# Substitutions in a minibinder against a DUF2290 protein

The target is a DUF2290 domain-containing protein from Bacteroidota.

Target sequence: MTINETYQEITSITQKIIENGLSIDEKWPNRSGTKISWQDQRDLSIALRNIPYSEKYNVLKNDRNFNFKMVDGALIQMMYEYNATGRNLISHRLAFFPSPTLERYDNAPEAYEEQYFGDSEFHDMIEKNVVAFPIRFDYNVDENMFTEIEHPYSHVTFGEYEYCRVPVNSPITPSIFINFILRNFYNYAFRTKGVFCEISESKFPNTITENESKVLHFNIV

Starting binder: SFEKLREKSEKIAEKMEKGEYSKEEKQEKADGLLIQFAPYFVNPEQPEEIVALARESLLRVNEALS

Predicted complex (target, then binder):
């Protein structure tokens, strides 16, 4: 998958999210040289590394450091970097930041009663899978960052990043990532309203090692 | 509870092995189990036996998914 294909795919995803009313704030993808993100990138990640999740979420929300803010307050980030020709992927960062104040209806019905009135989509959101931690898919081609099993080229993390890397077969396309988010966290839209992204035949090659495939790893399509 | 989650994962893996799920349904079940098991294997304070059992359950699902 080339930089142009990735840019077009994120553009199509952005339009689909807006058209189906799944976001309350969104940014169209920005291409700056060999990088695709929601804006010209600033190196802000180090400022967030050791603060509580609720504070990290609020900084990202307030600075509008996201592609989408979803109707339930979740933030979605998609960043890709390519080589000089735009043909080979160098890195990606795909992140899902659930709202730290979101609760299941069963646990805190009064919170949802304040927000909900007559909207059938909230019924499905009340019953949806609610997680208390971020989910992030990272890829980097750099051999200096790579350690087999401990720091795979492609991996997913849940919550804090240092102890939680699960090997992933390959870099993740925007459509595969968004379908994962919709399938797991916006299932009513995904299954009942048919809101899903078409999966391109243009994919990234596998980067998982033989030894990584013998331990817990994630195959995503 | 963790034990109920393991029982659920066993039933899902059995259905996958018997071909009772479409390809799309298999992916959805595997995603959901990975997310639900995550608290039991990503927290460094979890007992090693709990981590091992969570990983074992997910490995069976991975084998059934392929």

All structures and outcomes here are computed, with each effect judged by comparing predicted interfaces rather than by measurement.

## L34→A and L59→I

Problem: With L34→A and L59→I in the binder, would you predict stronger or weaker binding?

Solution: Much weaker, with no reliable pose. In the starting design, L34 on helix 2 rests against target F158 and F218, and L59 on helix 3 touches target V215. Alanine probably falls short of those rings, though either substitution could be responsible.

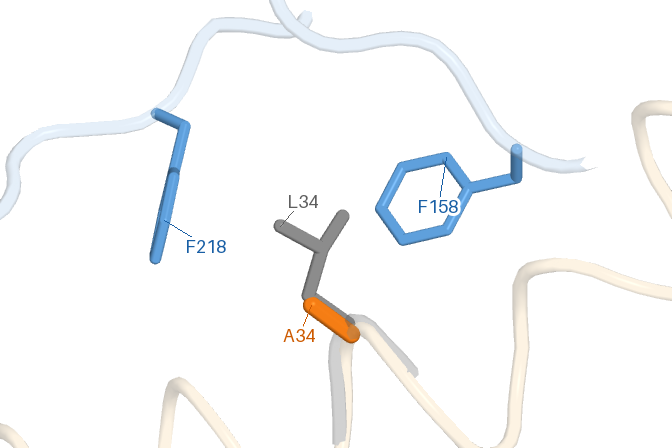
L34→A overlaid on the earlier pose near target F158 and F218, with the old side chain gray, the new one orange and target residues blue. Here and below, any dashes link polar atoms that lie close in one sampled model; a bond that most other predictions lack is treated as absent in the text.

## F41→L and R55→H

Problem: What is the predicted verdict on F41→L with R55→H?

Solution: Strongly detrimental, and the binder cannot be placed with confidence. F41 on helix 2 covers target V166 and L216, which R55 on helix 3 also touches at L216. Both replacements are shorter and may leave this hydrophobic patch exposed.

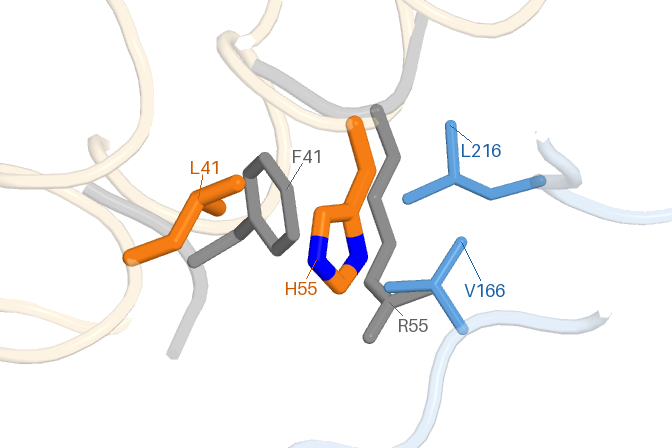
F41→L and R55→H beside target V166 and L216.

## V42→A

Problem: Is V42→A expected to improve binding, or is it a liability?

Solution: It improves predicted binding, and this mutant becomes the current lead. V42 on helix 2 meets target F158 and C164, while alanine keeps only C164. Binder F41 now reaches C164 too, and binder L59 gains target L216, suggesting that less bulk lets the helices settle closer.

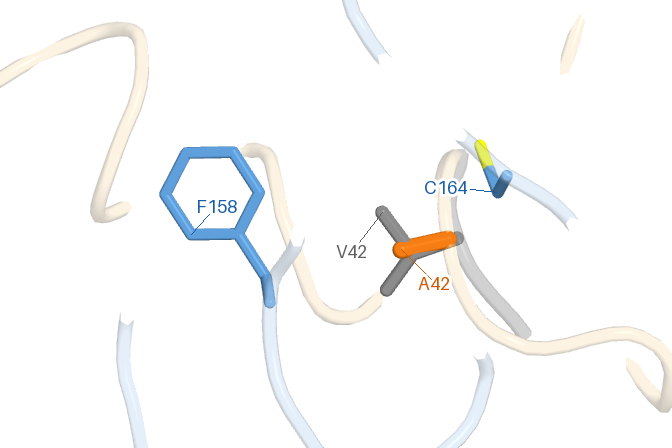
V42→A beside target F158 and C164.

## I35→V and N62→Q

Problem: Would I35→V with N62→Q give a stronger or weaker predicted binder?

Solution: Far weaker, with no dependable pose. In the current lead, I35 on helix 2 nestles among target I135, F180, N184 and F185, and N62 on helix 3 hydrogen-bonds to the backbone of target H217. One side chain shrinks and the other lengthens, and their effects cannot be separated here.

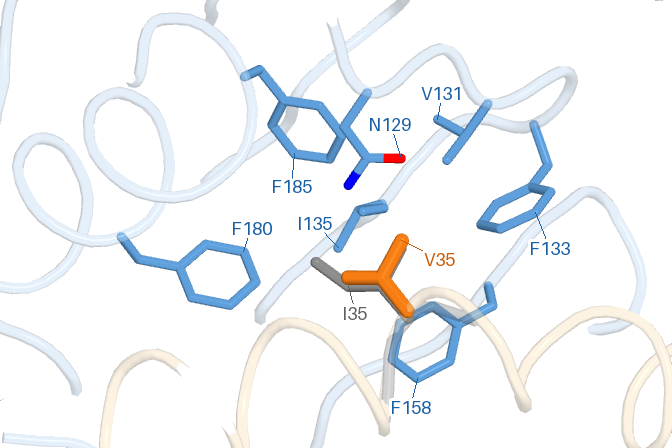
I35→V overlaid on the earlier pose, near target I135, F180 and F185.

## D31→N

Problem: How do the predictions judge D31→N?

Solution: Highly detrimental. D31 on helix 2 forms a salt bridge with target R183, hydrogen-bonds to N184 and touches F180 and F218. Asparagine, similar in shape but uncharged, retains only F218. Binder E28 pairs with R183 instead, apparently a poor replacement.

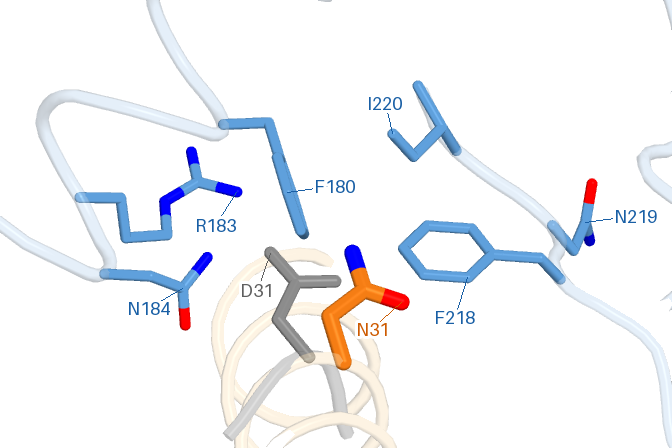
D31→N near target F180, R183, N184 and F218.

## I35→V

Problem: Does I35→V alone help or hurt predicted binding?

Solution: Neither; it is neutral, and the current lead stays. Valine holds on to target F180, N184 and F185, and trades I135 for F133. This pocket seems to accept a slightly smaller branched hydrophobe.

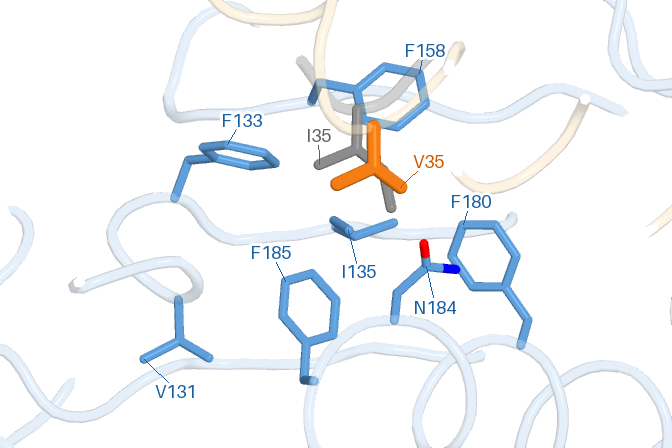
I35→V among target F133, I135, F180, N184 and F185.

## A30→S and L65→I

Problem: If A30→S and L65→I are made, do you expect a stronger or weaker binder?

Solution: Stronger in the prediction, so both substitutions join the current lead. Position 30 on helix 2 has no consistent target contact before or after. On helix 3, I65 reaches target N219 and V221, where leucine made no lasting contact.

Binder K23, K26 and Q27 also gain contacts with V221, while hydrogen bonds from binder E28 and D31 to target N187 and N184 disappear. A better grip on the target's C-terminus may explain the gain, but neither substitution is tested alone.

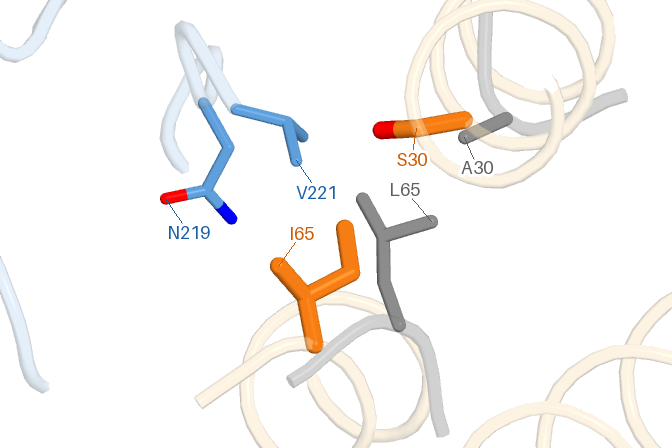
L65→I and A30→S, with target N219 and V221.

## D31→N and N62→Q

Problem: What verdict do you predict for D31→N with N62→Q?

Solution: Severely detrimental. Binder N31 loses target R183 and F180, and bonds to the backbone of N219. Binder Q62 keeps the backbone bond to target H217 but loses its side chain. The missing salt bridge is a likely cause, given the earlier D31→N result.

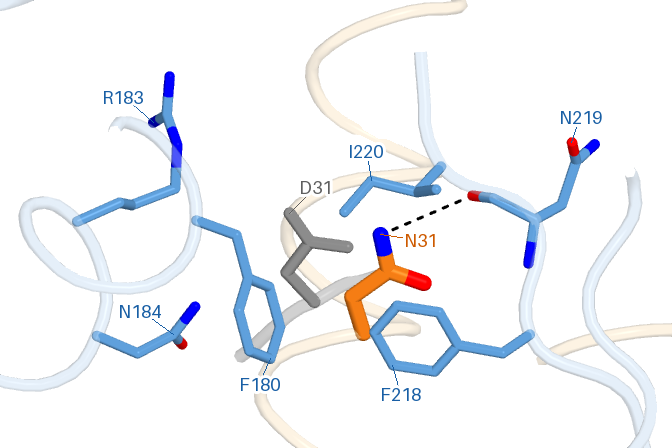
D31→N near target F180, R183, F218 and N219.

## N62→Q

Problem: Is N62→Q alone a predicted improvement or a liability?

Solution: Neither, so N62 stays. Glutamine preserves the contacts with target H217 and adds a bond to the V215 backbone, while several binder contacts with target V221 fade. Either amide seems to serve here. Both I35→V and N62→Q are thus tolerated singly, though on different leads, and the contacts do not explain their poor showing together.

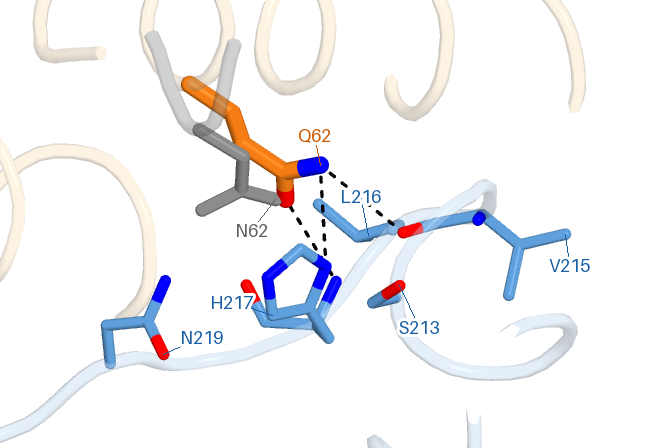
N62→Q beside target V215 and H217.

## L34→I and F41→T

Problem: Would L34→I with F41→T strengthen or weaken the modelled binding?

Solution: They weaken it greatly, and no trustworthy pose emerges. Binder L34 lies on target F158 and F218, while F41 spans target F158, C164, V166 and L216. Small, polar threonine is unlikely to replace that ring, and isoleucine's earlier branching may fit poorly too.

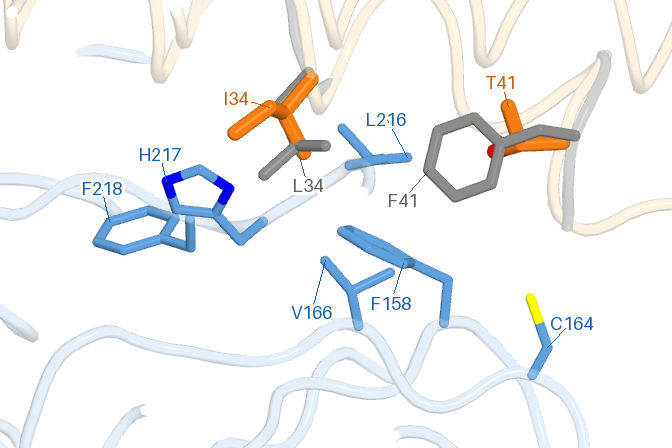
F41→T and L34→I overlaid on the earlier pose, near target F158, C164, V166, L216 and F218.

## Q27→M

Problem: What is the computed verdict on Q27→M?

Solution: Detrimental. Q27 on helix 2 hydrogen-bonds to the backbone of target N219 and V221. Methionine still touches V221 but loses both bonds, and binder K23 and K26 let go of that residue. The amide probably helps pin the target's tail.

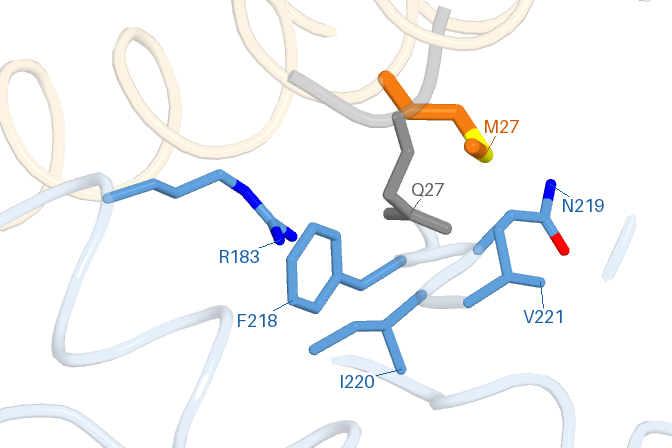
Q27→M beside target N219 and V221.

## D31→N and Q46→A

Problem: Are D31→N and Q46→A together expected to aid binding or hinder it?

Solution: They are a major predicted liability. Binder N31 keeps target F180 and F218 but has no salt bridge to R183. Binder position 46 sits in a loop and makes no regular target contact in either form, so suspicion falls on the lost charge.

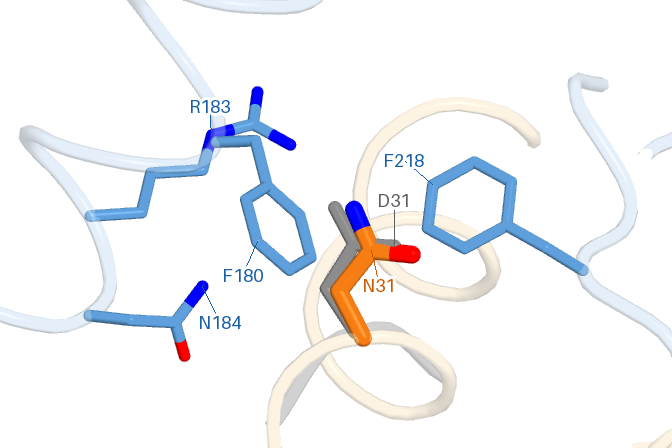
D31→N near target F180, R183 and F218.

## D31→N on the current lead

Problem: With binder S30 and I65 in place, does D31→N alone predict a stronger or weaker binder?

Solution: Much weaker. Asparagine keeps target F180 and F218 and gains a bond to the N219 backbone, while binder E28 again pairs with target R183. These additions apparently cannot make up for the salt bridge from position 31.

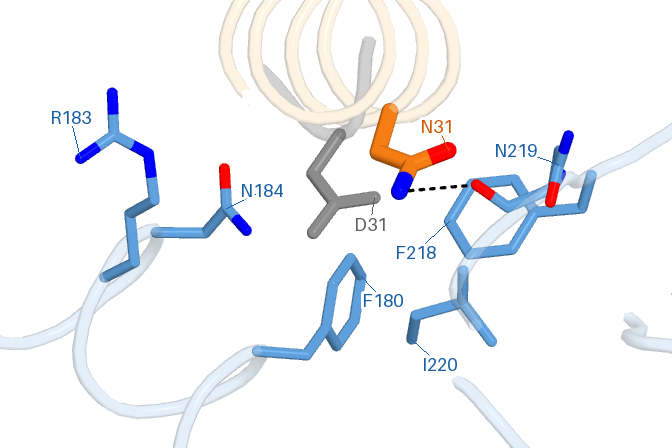
D31→N near target F180, R183, F218 and N219.

## D31→N and I35→V

Problem: How does D31→N with I35→V fare in the predictions?

Solution: It is detrimental, though less so than D31→N alone. Binder N31 exchanges the salt bridge to target R183 for a bond to the N219 backbone. Binder V35 keeps target F180 and F185 but loses N184. The contacts offer no clear reason for the milder penalty.

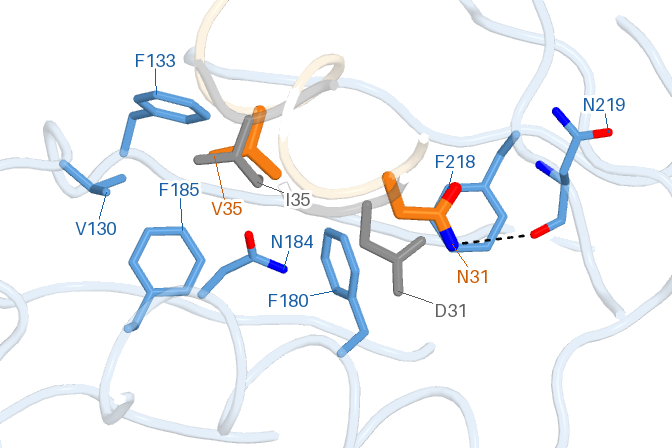
I35→V and D31→N near target F180, N184, F185 and N219.

## I50→V

Problem: Does I50→V improve predicted binding, or set it back?

Solution: Neither; it is neutral and is not kept. This helix 3 position has no persistent target contact with either residue, so removing one methyl group plausibly goes unnoticed at the interface.

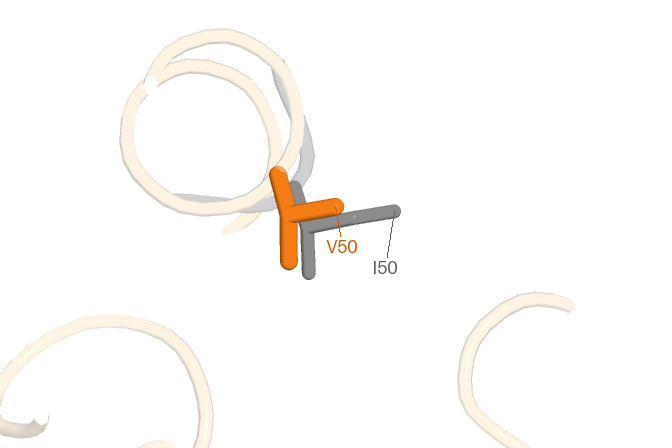
I50→V, with no target residue near enough to draw.

## L58→Q

Problem: Would you expect a stronger or weaker binder from L58→Q?

Solution: Far weaker, by prediction. L58 on helix 3 leans on target L216, and glutamine still does, while binder L59 gains target K214. No lost contact explains the drop, but a polar amide probably suits this greasy spot poorly.

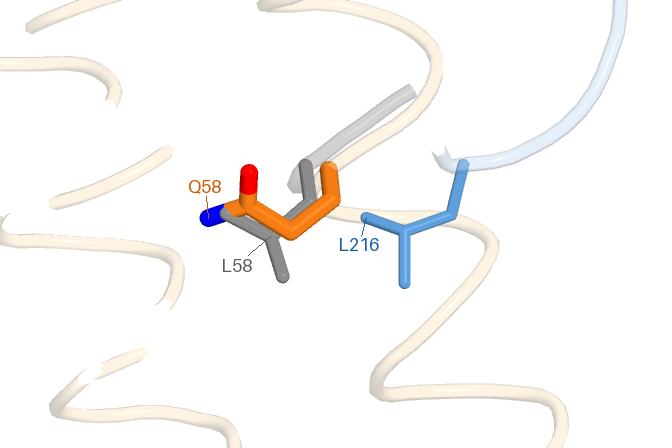
L58→Q beside target L216.

## K23→R and D31→N

Problem: What is the modelled verdict on K23→R with D31→N?

Solution: Very detrimental. K23 on helix 2 touches target V221 and lies near the like-charged target K203, whereas arginine makes no stable contact. Binder N31 again lacks the salt bridge to target R183. Since D31→N is so costly alone, arginine's share is unclear.

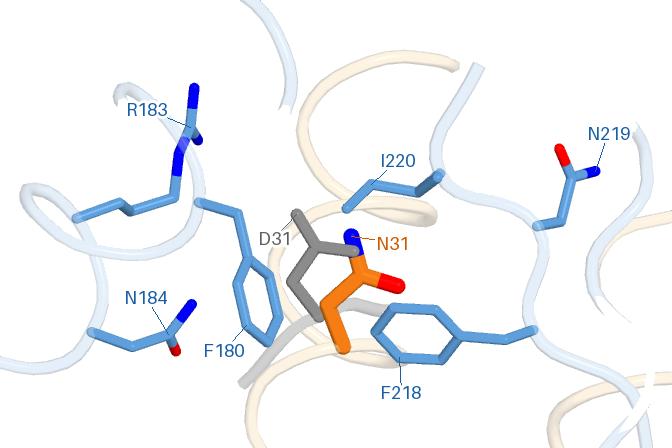
D31→N near target F180, R183 and F218.

## L34→G

Problem: Is L34→G predicted to be an asset or a liability?

Solution: A serious liability, leaving no credible pose. Glycine removes the side chain that meets target F158 and F218, and may also loosen helix 2. This single substitution suggests that position 34 contributed to the earlier losses with alanine and isoleucine.

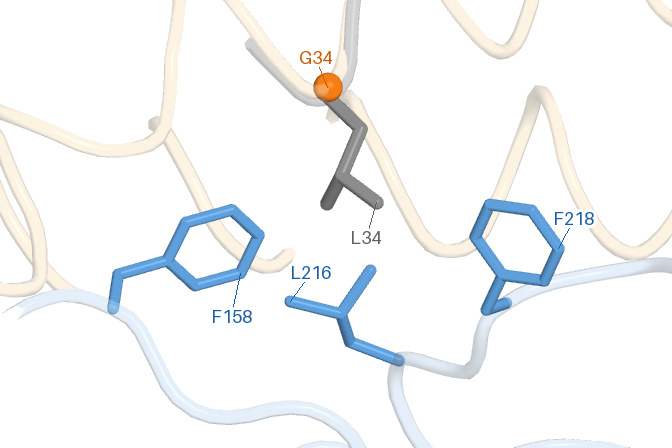
L34→G overlaid on the earlier pose, near target F158, L216 and F218.

## What this target wants from a binder

The best design carries A30→S, V42→A and L65→I. Its interface is confidently modelled, and its predicted binding is far better than that of the starting design.

Final binder: SFEKLREKSEKIAEKMEKGEYSKEEKQEKSDGLLIQFAPYFANPEQPEEIVALARESLLRVNEAIS

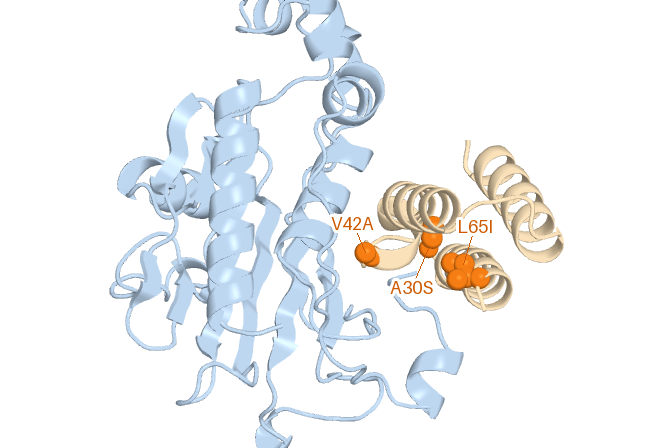
The final complex, with the target pale blue, the binder pale orange and side chains that differ from the start as orange spheres.

The predictions favor a hydrophobic center, with binder L34 against target F158 and F218, and binder L58 against target L216. They also support keeping the broad ring of binder F41, although it is only ever changed alongside another residue. Binder position 35 accepts isoleucine or valine against target F180 and F185, while position 42 does better with alanine than valine.

Around that center, they favor a negative charge at binder position 31, facing target R183, and amides that can bond to the target's C-terminal backbone: glutamine at 27, and asparagine or glutamine at 62. Binder I65, introduced together with S30, adds packing on target N219 and V221.

The changes they disfavor in the binder are neutralizing D31, stripping the side chain from L34, making L58 polar, replacing the amide of Q27 with a hydrophobe, and assuming that substitutions tolerated singly will be tolerated together.